Our target was a DUF4919 domain-containing protein from Tessaracoccus.

Target sequence: MSLQSAFSAYLDAPGPTRLAELHREITSSHNFLRATVWLERATELADASRHDELIRLLTRLMPGVLLSPTAHAMLSVAYGGIGEREESQRQRFYAEVSLEAIAGSGDGTEERPWRVLHVADEYALLSSLGLAPAGQRSVETSGRLIDEITVSDGTQRWFELV

Starting minibinder sequence: RRRRRWSEGEMRRLEAKLEGLKIELKLIKYQIYDTEDLIEDLLESLENPKTSEETKKEDLKRLAEAKKTRKELKEEYAKVKKKFEKLKKKIEE

Here is the predicted structure of the unmutated complex.
């Protein structure tokens, strides 16, 4: 299945099977490994309002960051900063779709962790729920990367890094 | 105000199809970028004197496959672009 087919199918009927297929297409891309180390540089560019450079950086990381609400939110701000309002709005839509994909992938319990492709997006989901991280424990078991995040009220939220 | 007898439902459907084709074009472009980055990395590896002969042999095979993928993606892009332009022209009539 191609990336385009997987993305189109997911958007048409969101669900766990179609999300898993889309995850597979993204994680098998060459850029996916490079897309795991982008946040520091992207943050520097965003803080300096270097919009064109930020757009080039994140676009070159596609499709690896295609389902990152963090990346799309940054792109939305950057496109707005250069006056490209239609594309800014489109990026905001993709940020919402990406966030809904994470929220729908589980319930944040140990038994049904939320599934993310990028560590930055764990924090994006928590922020959307009004939760602040206070601690983190990470475990790798049988090829699964699990993050247990303790939030400021002392409870835990569980993520699997796909 | 009405230049053709498109219903409001038909016009919304045609515009949604046009937006879907824009998304498809963008996703194909992303895959072309990903493939071009792979080609660049493979060429850098092949030019590196520290790269082993075993790695160079694998890199040449991967490079040939990546070039084929890039060609296929560019062909797909052109095909979808034609669909997009045809639909855009139809809506503008």
């Amino acid at each position: 299945m191609s990336l385009q087919s997987a993305f189109s199918a997911y958007l048409d009927a969101p669900g766990p099977t179609r999300l898993a297929e889309l995850h597979r297409e993204i994680t098998s891309s060459h850029n996916f490994l490079r897309a795991t180390v982008w946040l520091e540089r992207a943050t520097e560019l965003a803080d300096a309002s270097r919009h064109d450079e930020l757009i080039r950086l994140l676009t070159r990381l596609m499709p690896g960051v295609l389902l990152s609400p963090t990346a799309h939110a940054m792109l939305s701000v950057a496109y707005g900063g250069i006056g490209e309002r239609e594309e800014s709005q489109r990026q905001r839509f993709y940020a919402e779709v990406s966030l809904e994909a994470i929220a729908g992938s589980g319930d944040g319990t140990e038994e049904r962790p939320w599934r993310v492709l990028h560590v930055a997006d764990e924090y994006a989901l928590l922020s959307s729920l009004g939760l602040a991280p206070a601690g983190q424990r990470s475990v790798e078991t049988s090829g699964r990367l699990i993050d247990e995040i303790t939030v400021s009220d002392g409870t835990q939220r569980w993520f699997e890094l796909v | 105000r009405r230049r053709r007898r498109w219903s409001e439902g038909e016009m919304r459907r045609l515009e949604a199809k046009l937006e879907g084709l824009k998304i498809e074009l963008k996703l194909i472009k992303y895959q072309i970028y990903d493939t071009e980055d792979l080609i660049e990395d493979l060429l850098e590896s092949l030019e590196n004197p520290k790269t082993s002969e075993e790695t160079k042999k694998e890199d040449l095979k991967r490079l040939a496959e990546a070039k084929k993928t890039r060609k296929e993606l560019k062909e797909e892009y052109a095909k979808v672009k034609k669909k997009f332009e045809k639909l855009k022209k139809k809506i503008e009539e």

Every structure and every shift in binding here was predicted by computer, and none was measured at the bench.

## Design 1: Lys22Arg

We began with Lys22Arg, in the binder's first helix, and computed binding went up. The lysine had formed a salt bridge with the target's Glu86 while sitting near the positive charge of its Arg90. Arginine gave up that bridge and settled against Arg90, and the binder's Lys26 was no longer close to that charge. The flat ends of arginines can stack despite their like charges, which may explain why the trade paid off. This design became the incumbent, the best so far and the base for the next change.

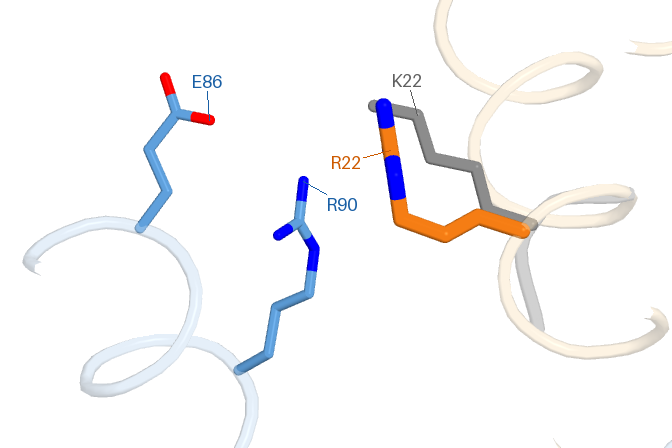
Lys22Arg, with the old side chain in gray, the new one in orange, and the target's Glu86 and Arg90 in blue. The close-ups each come from a single predicted structure, whose polar contacts are dashed; only those that persist from model to model count as bonds in the text.

## Design 2: Glu19Gln

Glu19Gln, a turn earlier on the same helix, brought a predicted loss. Glutamate had made a salt bridge with the target's Arg90, whereas glutamine found no lasting partner, and the binder's Lys26 was again near Arg90. Since glutamine is about the same size as glutamate, the missing negative charge was the likely cause. Glu19 stayed.

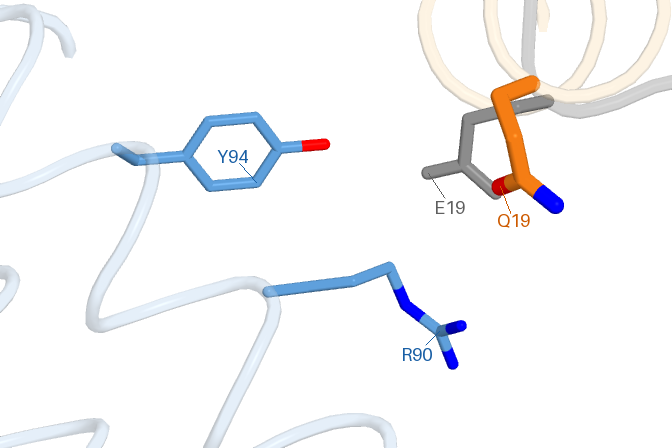
Glu19Gln beside the target's Arg90 and Tyr94.

## Design 3: Asp34Ser

With Asp34Ser, farther along the first helix, computed binding fell sharply. The aspartate had nestled against the target's Ser29, His30, Asn31 and Pro63, hydrogen bonding to the backbone of His30 and Asn31. With serine, the binder could not be placed reliably on the target. A shorter, neutral side chain probably could not maintain those backbone bonds, and the incumbent stood.

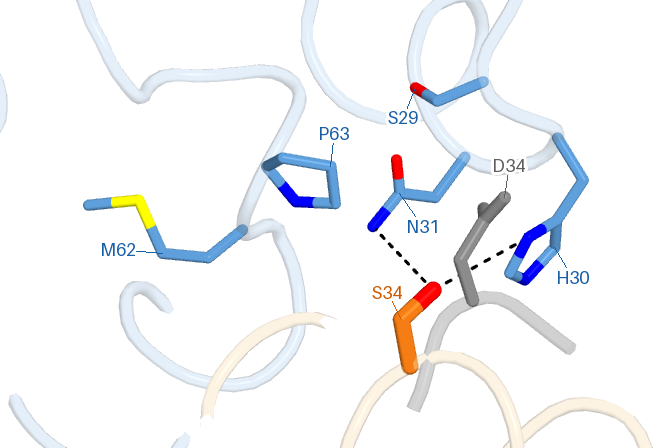
Asp34Ser among the target's Ser29, His30, Asn31, Met62 and Pro63.

## Design 4: Tyr30Lys

Tyr30Lys produced a large predicted loss. In the middle of the first helix's binding face, the tyrosine had rested on Met62, in a target loop. The lysine design had no trustworthy bound arrangement, so we could not read its contacts. A flexible, charged chain was presumably a poor substitute for a broad ring on that nonpolar surface. Tyr30 was retained.

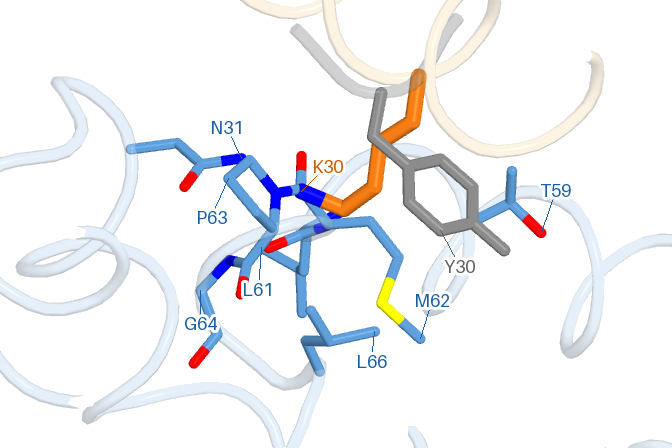
Tyr30Lys laid onto the earlier design's pose, near target residues including Met62, Pro63 and Leu66.

## Design 5: Asp34Asn

Next came Asp34Asn, and computed binding went far down. Where aspartate had held the backbone of the target's His30 and Asn31, asparagine left the binder's whole position uncertain. Asparagine has nearly the same shape, but it is neutral and replaces an oxygen that accepts hydrogen bonds with a group that donates them. Shape alone, it seemed, was not enough, and the change was dropped.

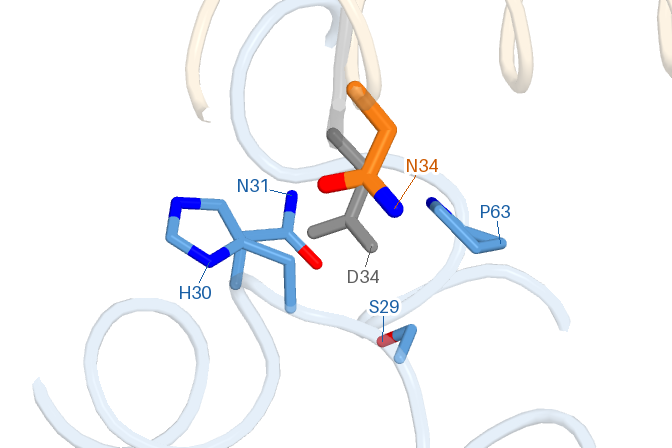
Asp34Asn with the target's Ser29, His30, Asn31 and Pro63.

## Design 6: Asp34His

For Asp34His, the prediction was a heavy loss. No dependable picture of the complex emerged to compare with aspartate's fit against the target's Ser29, His30 and Asn31. Histidine's bulky, mostly neutral ring was probably unable to meet that backbone as a small carboxylate could. The incumbent kept its aspartate.

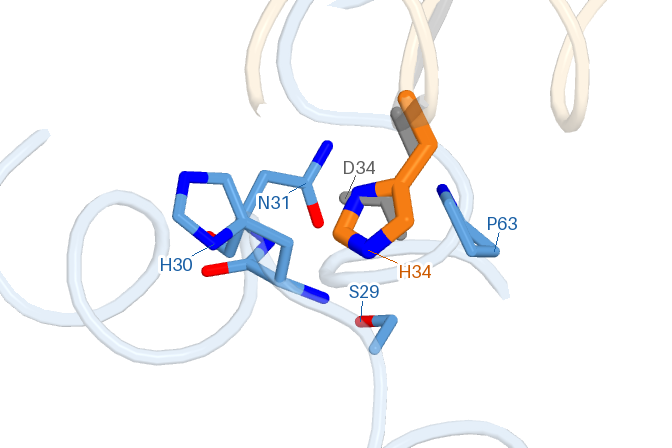
Asp34His superimposed on the earlier design's pose, with the target's Ser29, His30, Asn31 and Pro63.

## Design 7: Leu27Met

Leu27Met raised computed binding. From the first helix, leucine had touched the target's Gln4, Phe7 and Leu66. Methionine preserved all of that and also reached Leu3. Nearby, the binder's Lys26 came against the target's Tyr94, and the binder's Tyr30 against the target's Pro63. The longer, unbranched side chain may have followed this largely hydrophobic patch more closely, letting its neighbors settle too. Met27 joined Arg22 in the incumbent.

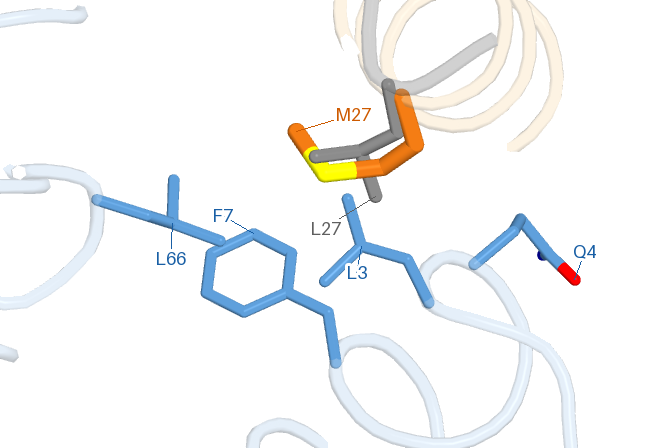
Leu27Met amid the target's Leu3, Gln4, Phe7 and Leu66.

## Design 8: Lys26Arg

Next door, Lys26Arg gave a predicted gain. Lysine had formed a salt bridge with the target's Glu87 and leaned on its Tyr94. Arginine did the same and added a hydrogen bond to Tyr94, although it also came near the target's positive Arg90. Its broad tip can engage several partners at once, and that apparently outweighed any repulsion. Arg26 was carried forward.

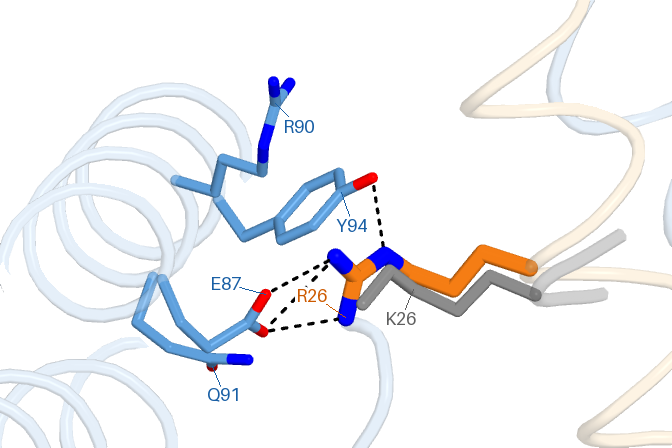
Lys26Arg facing the target's Glu87, Arg90, Gln91 and Tyr94.

## Design 9: Asp37Lys

Asp37Lys, a charge reversal on the first helix, sent computed binding steeply down. Aspartate had hydrogen bonded to the target's Asn31 and paired with its Arg34. With lysine, how the binder sat on the target became unclear. The simplest reading was that attraction to Arg34 had turned into repulsion. Asp37 remained.

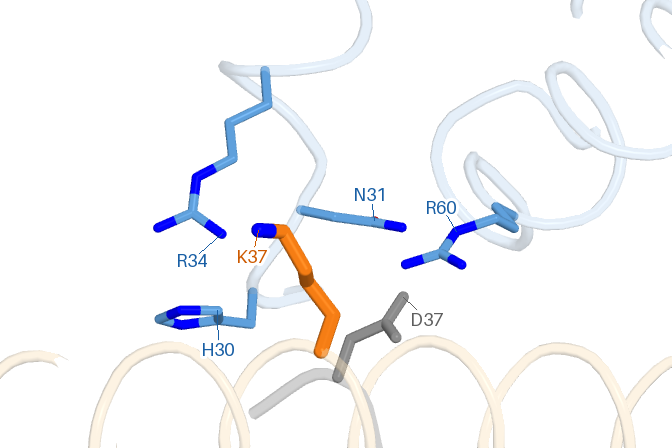
Asp37Lys near the target's His30, Asn31, Arg34 and Arg60.

## Design 10: Asp41Ser

Asp41Ser lowered computed binding. At one end of the binding face, aspartate had lain against the target's His30 and hydrogen bonded to it, while serine made no consistent contact. The binder's Asp34 and Asp37 also lost hydrogen bonds to the target's Asn31, though Asp34 kept its bonds to the backbone. Asp41 may therefore have steadied a wider network, and it stayed in the incumbent.

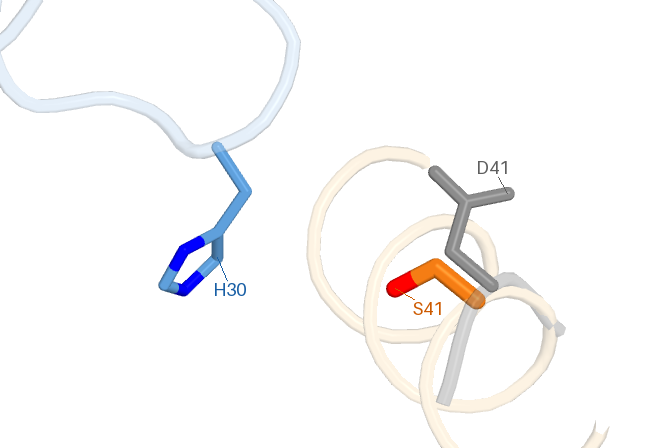
Asp41Ser next to the target's His30.

## Design 11: Glu40Ser

After Glu40Ser, computed binding was about the same. Neither side chain engaged the target steadily from this spot on the first helix, which probably explained why the charge was dispensable. The binder's Asp37 picked up some packing against the target's Arg34, with no evident benefit. The incumbent was unchanged.

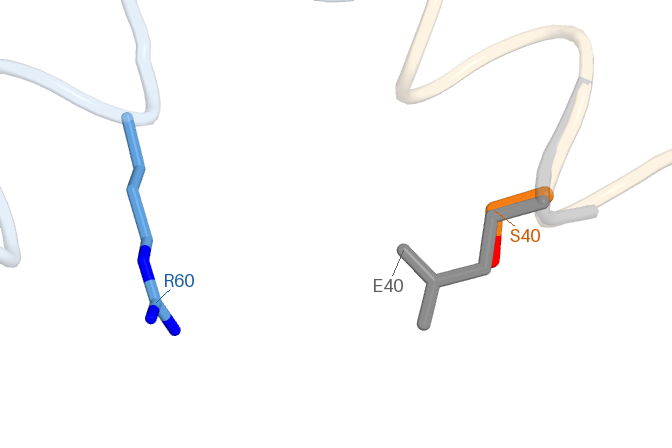
Glu40Ser shown with the target's Arg60.

## Design 12: Tyr30Phe

Tyr30Phe came out as a predicted loss. In the incumbent, tyrosine lay across the target's Met62, Pro63 and Leu66. Phenylalanine, lacking only the hydroxyl, held on to Met62 and Pro63 but lost Leu66. No hydrogen bond to the target had been seen for that hydroxyl, so it may have extended the ring's reach or set its angle. Tyrosine kept its place.

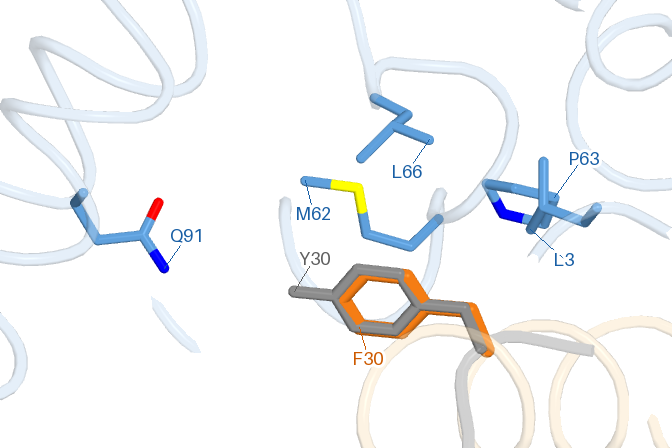
Tyr30Phe among the target's Leu3, Met62, Pro63, Leu66 and Gln91.

## Design 13: Arg26Leu

With Arg26Leu, the predicted loss was large. Arginine's salt bridge to the target's Glu87 and its hydrogen bond to Tyr94 both disappeared, and leucine only grazed Tyr94. Alongside the lysine result, this suggested that the position needed length and a positive, hydrogen-bonding tip. A short hydrophobic side chain offered neither, and the change was discarded.

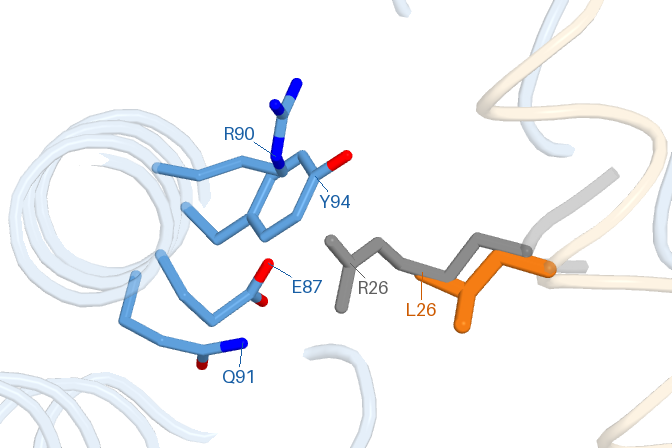
Arg26Leu opposite the target's Glu87, Arg90, Gln91 and Tyr94.

## Design 14: Asp34Glu

Asp34Glu drove computed binding a long way down. Glutamate still touched the target's Ser29 and His30 and bonded to the His30 backbone, but it lost Pro63 and all of aspartate's contacts with Asn31. The charge was the same, so the extra carbon probably carried the carboxylate out of position. Taken with serine, asparagine and histidine, this pointed to a need for both aspartate's charge and its length. Asp34 stayed.

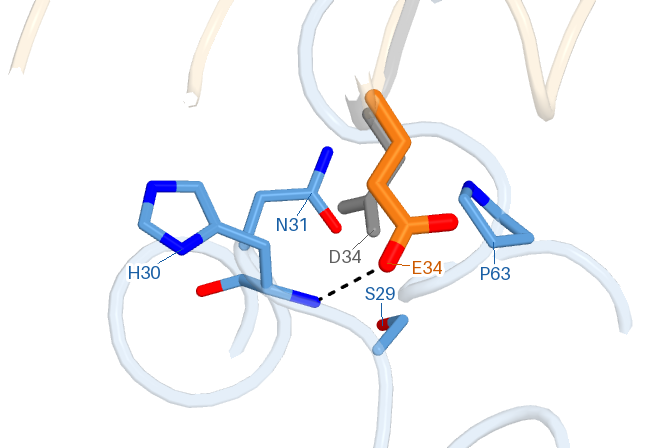
Asp34Glu alongside the target's Ser29, His30, Asn31 and Pro63.

## Design 15: Asp41Lys

Asp41Lys led to a severe predicted loss. Lysine merely brushed the target's His30, to which aspartate had hydrogen bonded, and the binder's Asp34 and Asp37 lost the same links to the target's Asn31 as in the Asp41Ser design. The contacts alone did not explain why lysine fared worse than serine. Perhaps a positive charge was unwelcome in an acidic stretch facing the target's arginines. The incumbent held.

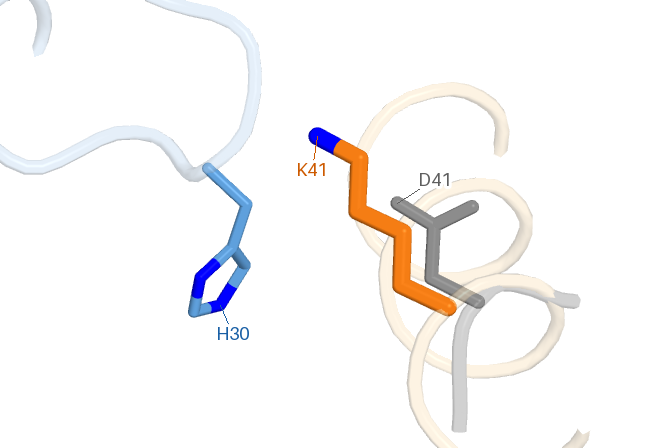
Asp41Lys beside the target's His30.

## Design 16: Glu24Asp

When Glu24Asp shortened an acidic side chain on the first helix, computed binding went up. Glutamate had simply rested against the target's Gln4. Aspartate maintained that contact and added a hydrogen bond to it. The shorter chain plausibly put its carboxylate at a better distance, with less flexibility to give up. Asp24 entered the incumbent.

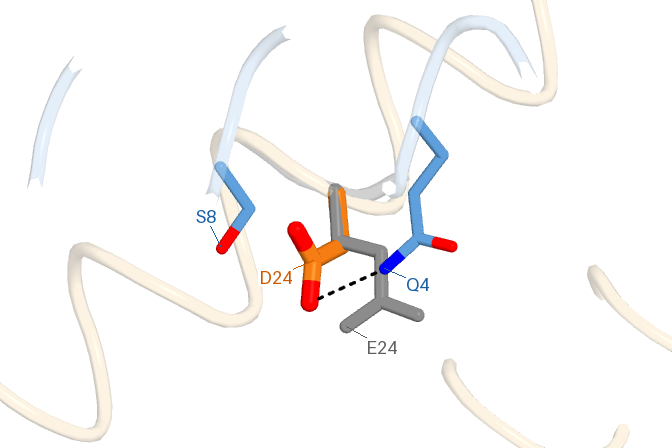
Glu24Asp with the target's Gln4 and Ser8.

## Design 17: Glu92Asp

Glu92Asp left computed binding essentially level. This position lay near the end of the binder's second helix, and neither acid had a persistent contact with the target. With no partner to reach, side-chain length presumably mattered little. The change was not kept.

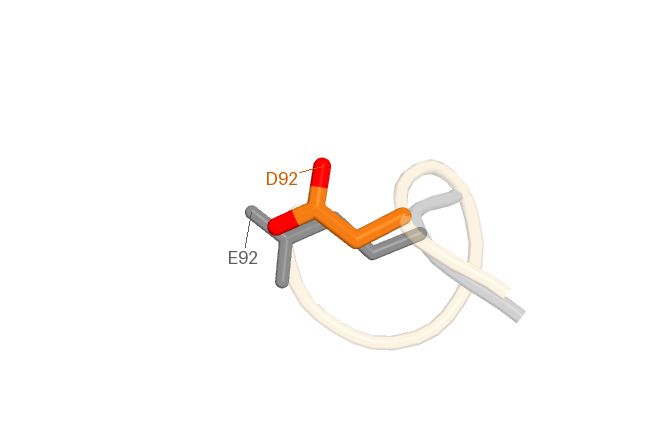
Glu92Asp, with no target residue near enough to be drawn.

## Design 18: Lys89Gly

Lys89Gly made no appreciable difference to predicted binding. Neither the lysine nor the glycine, on the second helix, had a stable partner on the target. Glycine tends to destabilize helices, but any such cost did not show in this comparison. The incumbent kept Lys89.

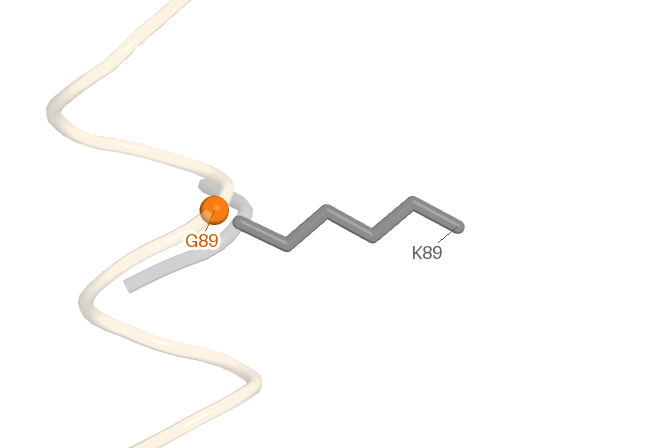
Lys89Gly, with no target residue within drawing range.

## The best design and its lessons

The best design overall was design 16, which carried Lys22Arg, Glu24Asp, Lys26Arg and Leu27Met. Its computed binding was far above that of the starting minibinder, and its interface was predicted with confidence.

Final sequence: RRRRRWSEGEMRRLEAKLEGLRIDLRMIKYQIYDTEDLIEDLLESLENPKTSEETKKEDLKRLAEAKKTRKELKEEYAKVKKKFEKLKKKIEE

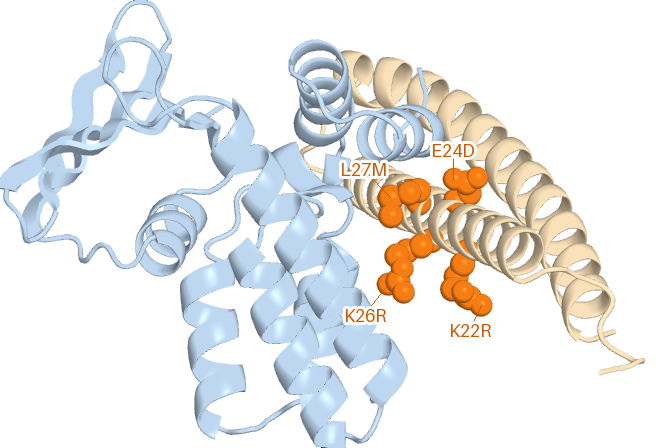
The whole final complex, with the target in pale blue, the binder in pale orange, and the side chains that differ from the start as orange spheres.

So what did this target want? The predictions favored a single helix whose chemistry changed along its length. At one end, they favored long, charged side chains: Glu19 pairing with the target's Arg90, Arg22 lying against that same arginine, and Arg26 reaching the target's Glu87 and Tyr94.

In the middle, they favored a flexible hydrophobic Met27 over the target's Leu3, Phe7 and Leu66, and Tyr30, hydroxyl included, across its Met62, Pro63 and Leu66. Beside these, a short acid at binder position 24 suited the target's Gln4. The binder's Ile23, Ile28, Gln31, Tyr33 and Leu38 added packing, but they were never varied, so their preferences remained unknown.

At the other end, the predictions favored a row of aspartates. The binder's Asp34 held the backbone of the target's His30 and Asn31 and tolerated none of the replacements tried. Asp37 met the target's Asn31, Arg34 and Arg60, and Asp41 bonded to its His30.

The changes at binder positions 40, 89 and 92, which lacked steady contacts, offered no computed benefit. The things to avoid, on these predictions, were removing the charge at 19 or 26, replacing Tyr30, putting a positive charge at 37 or 41, trimming Asp41 to serine, and altering either the charge or the length of Asp34.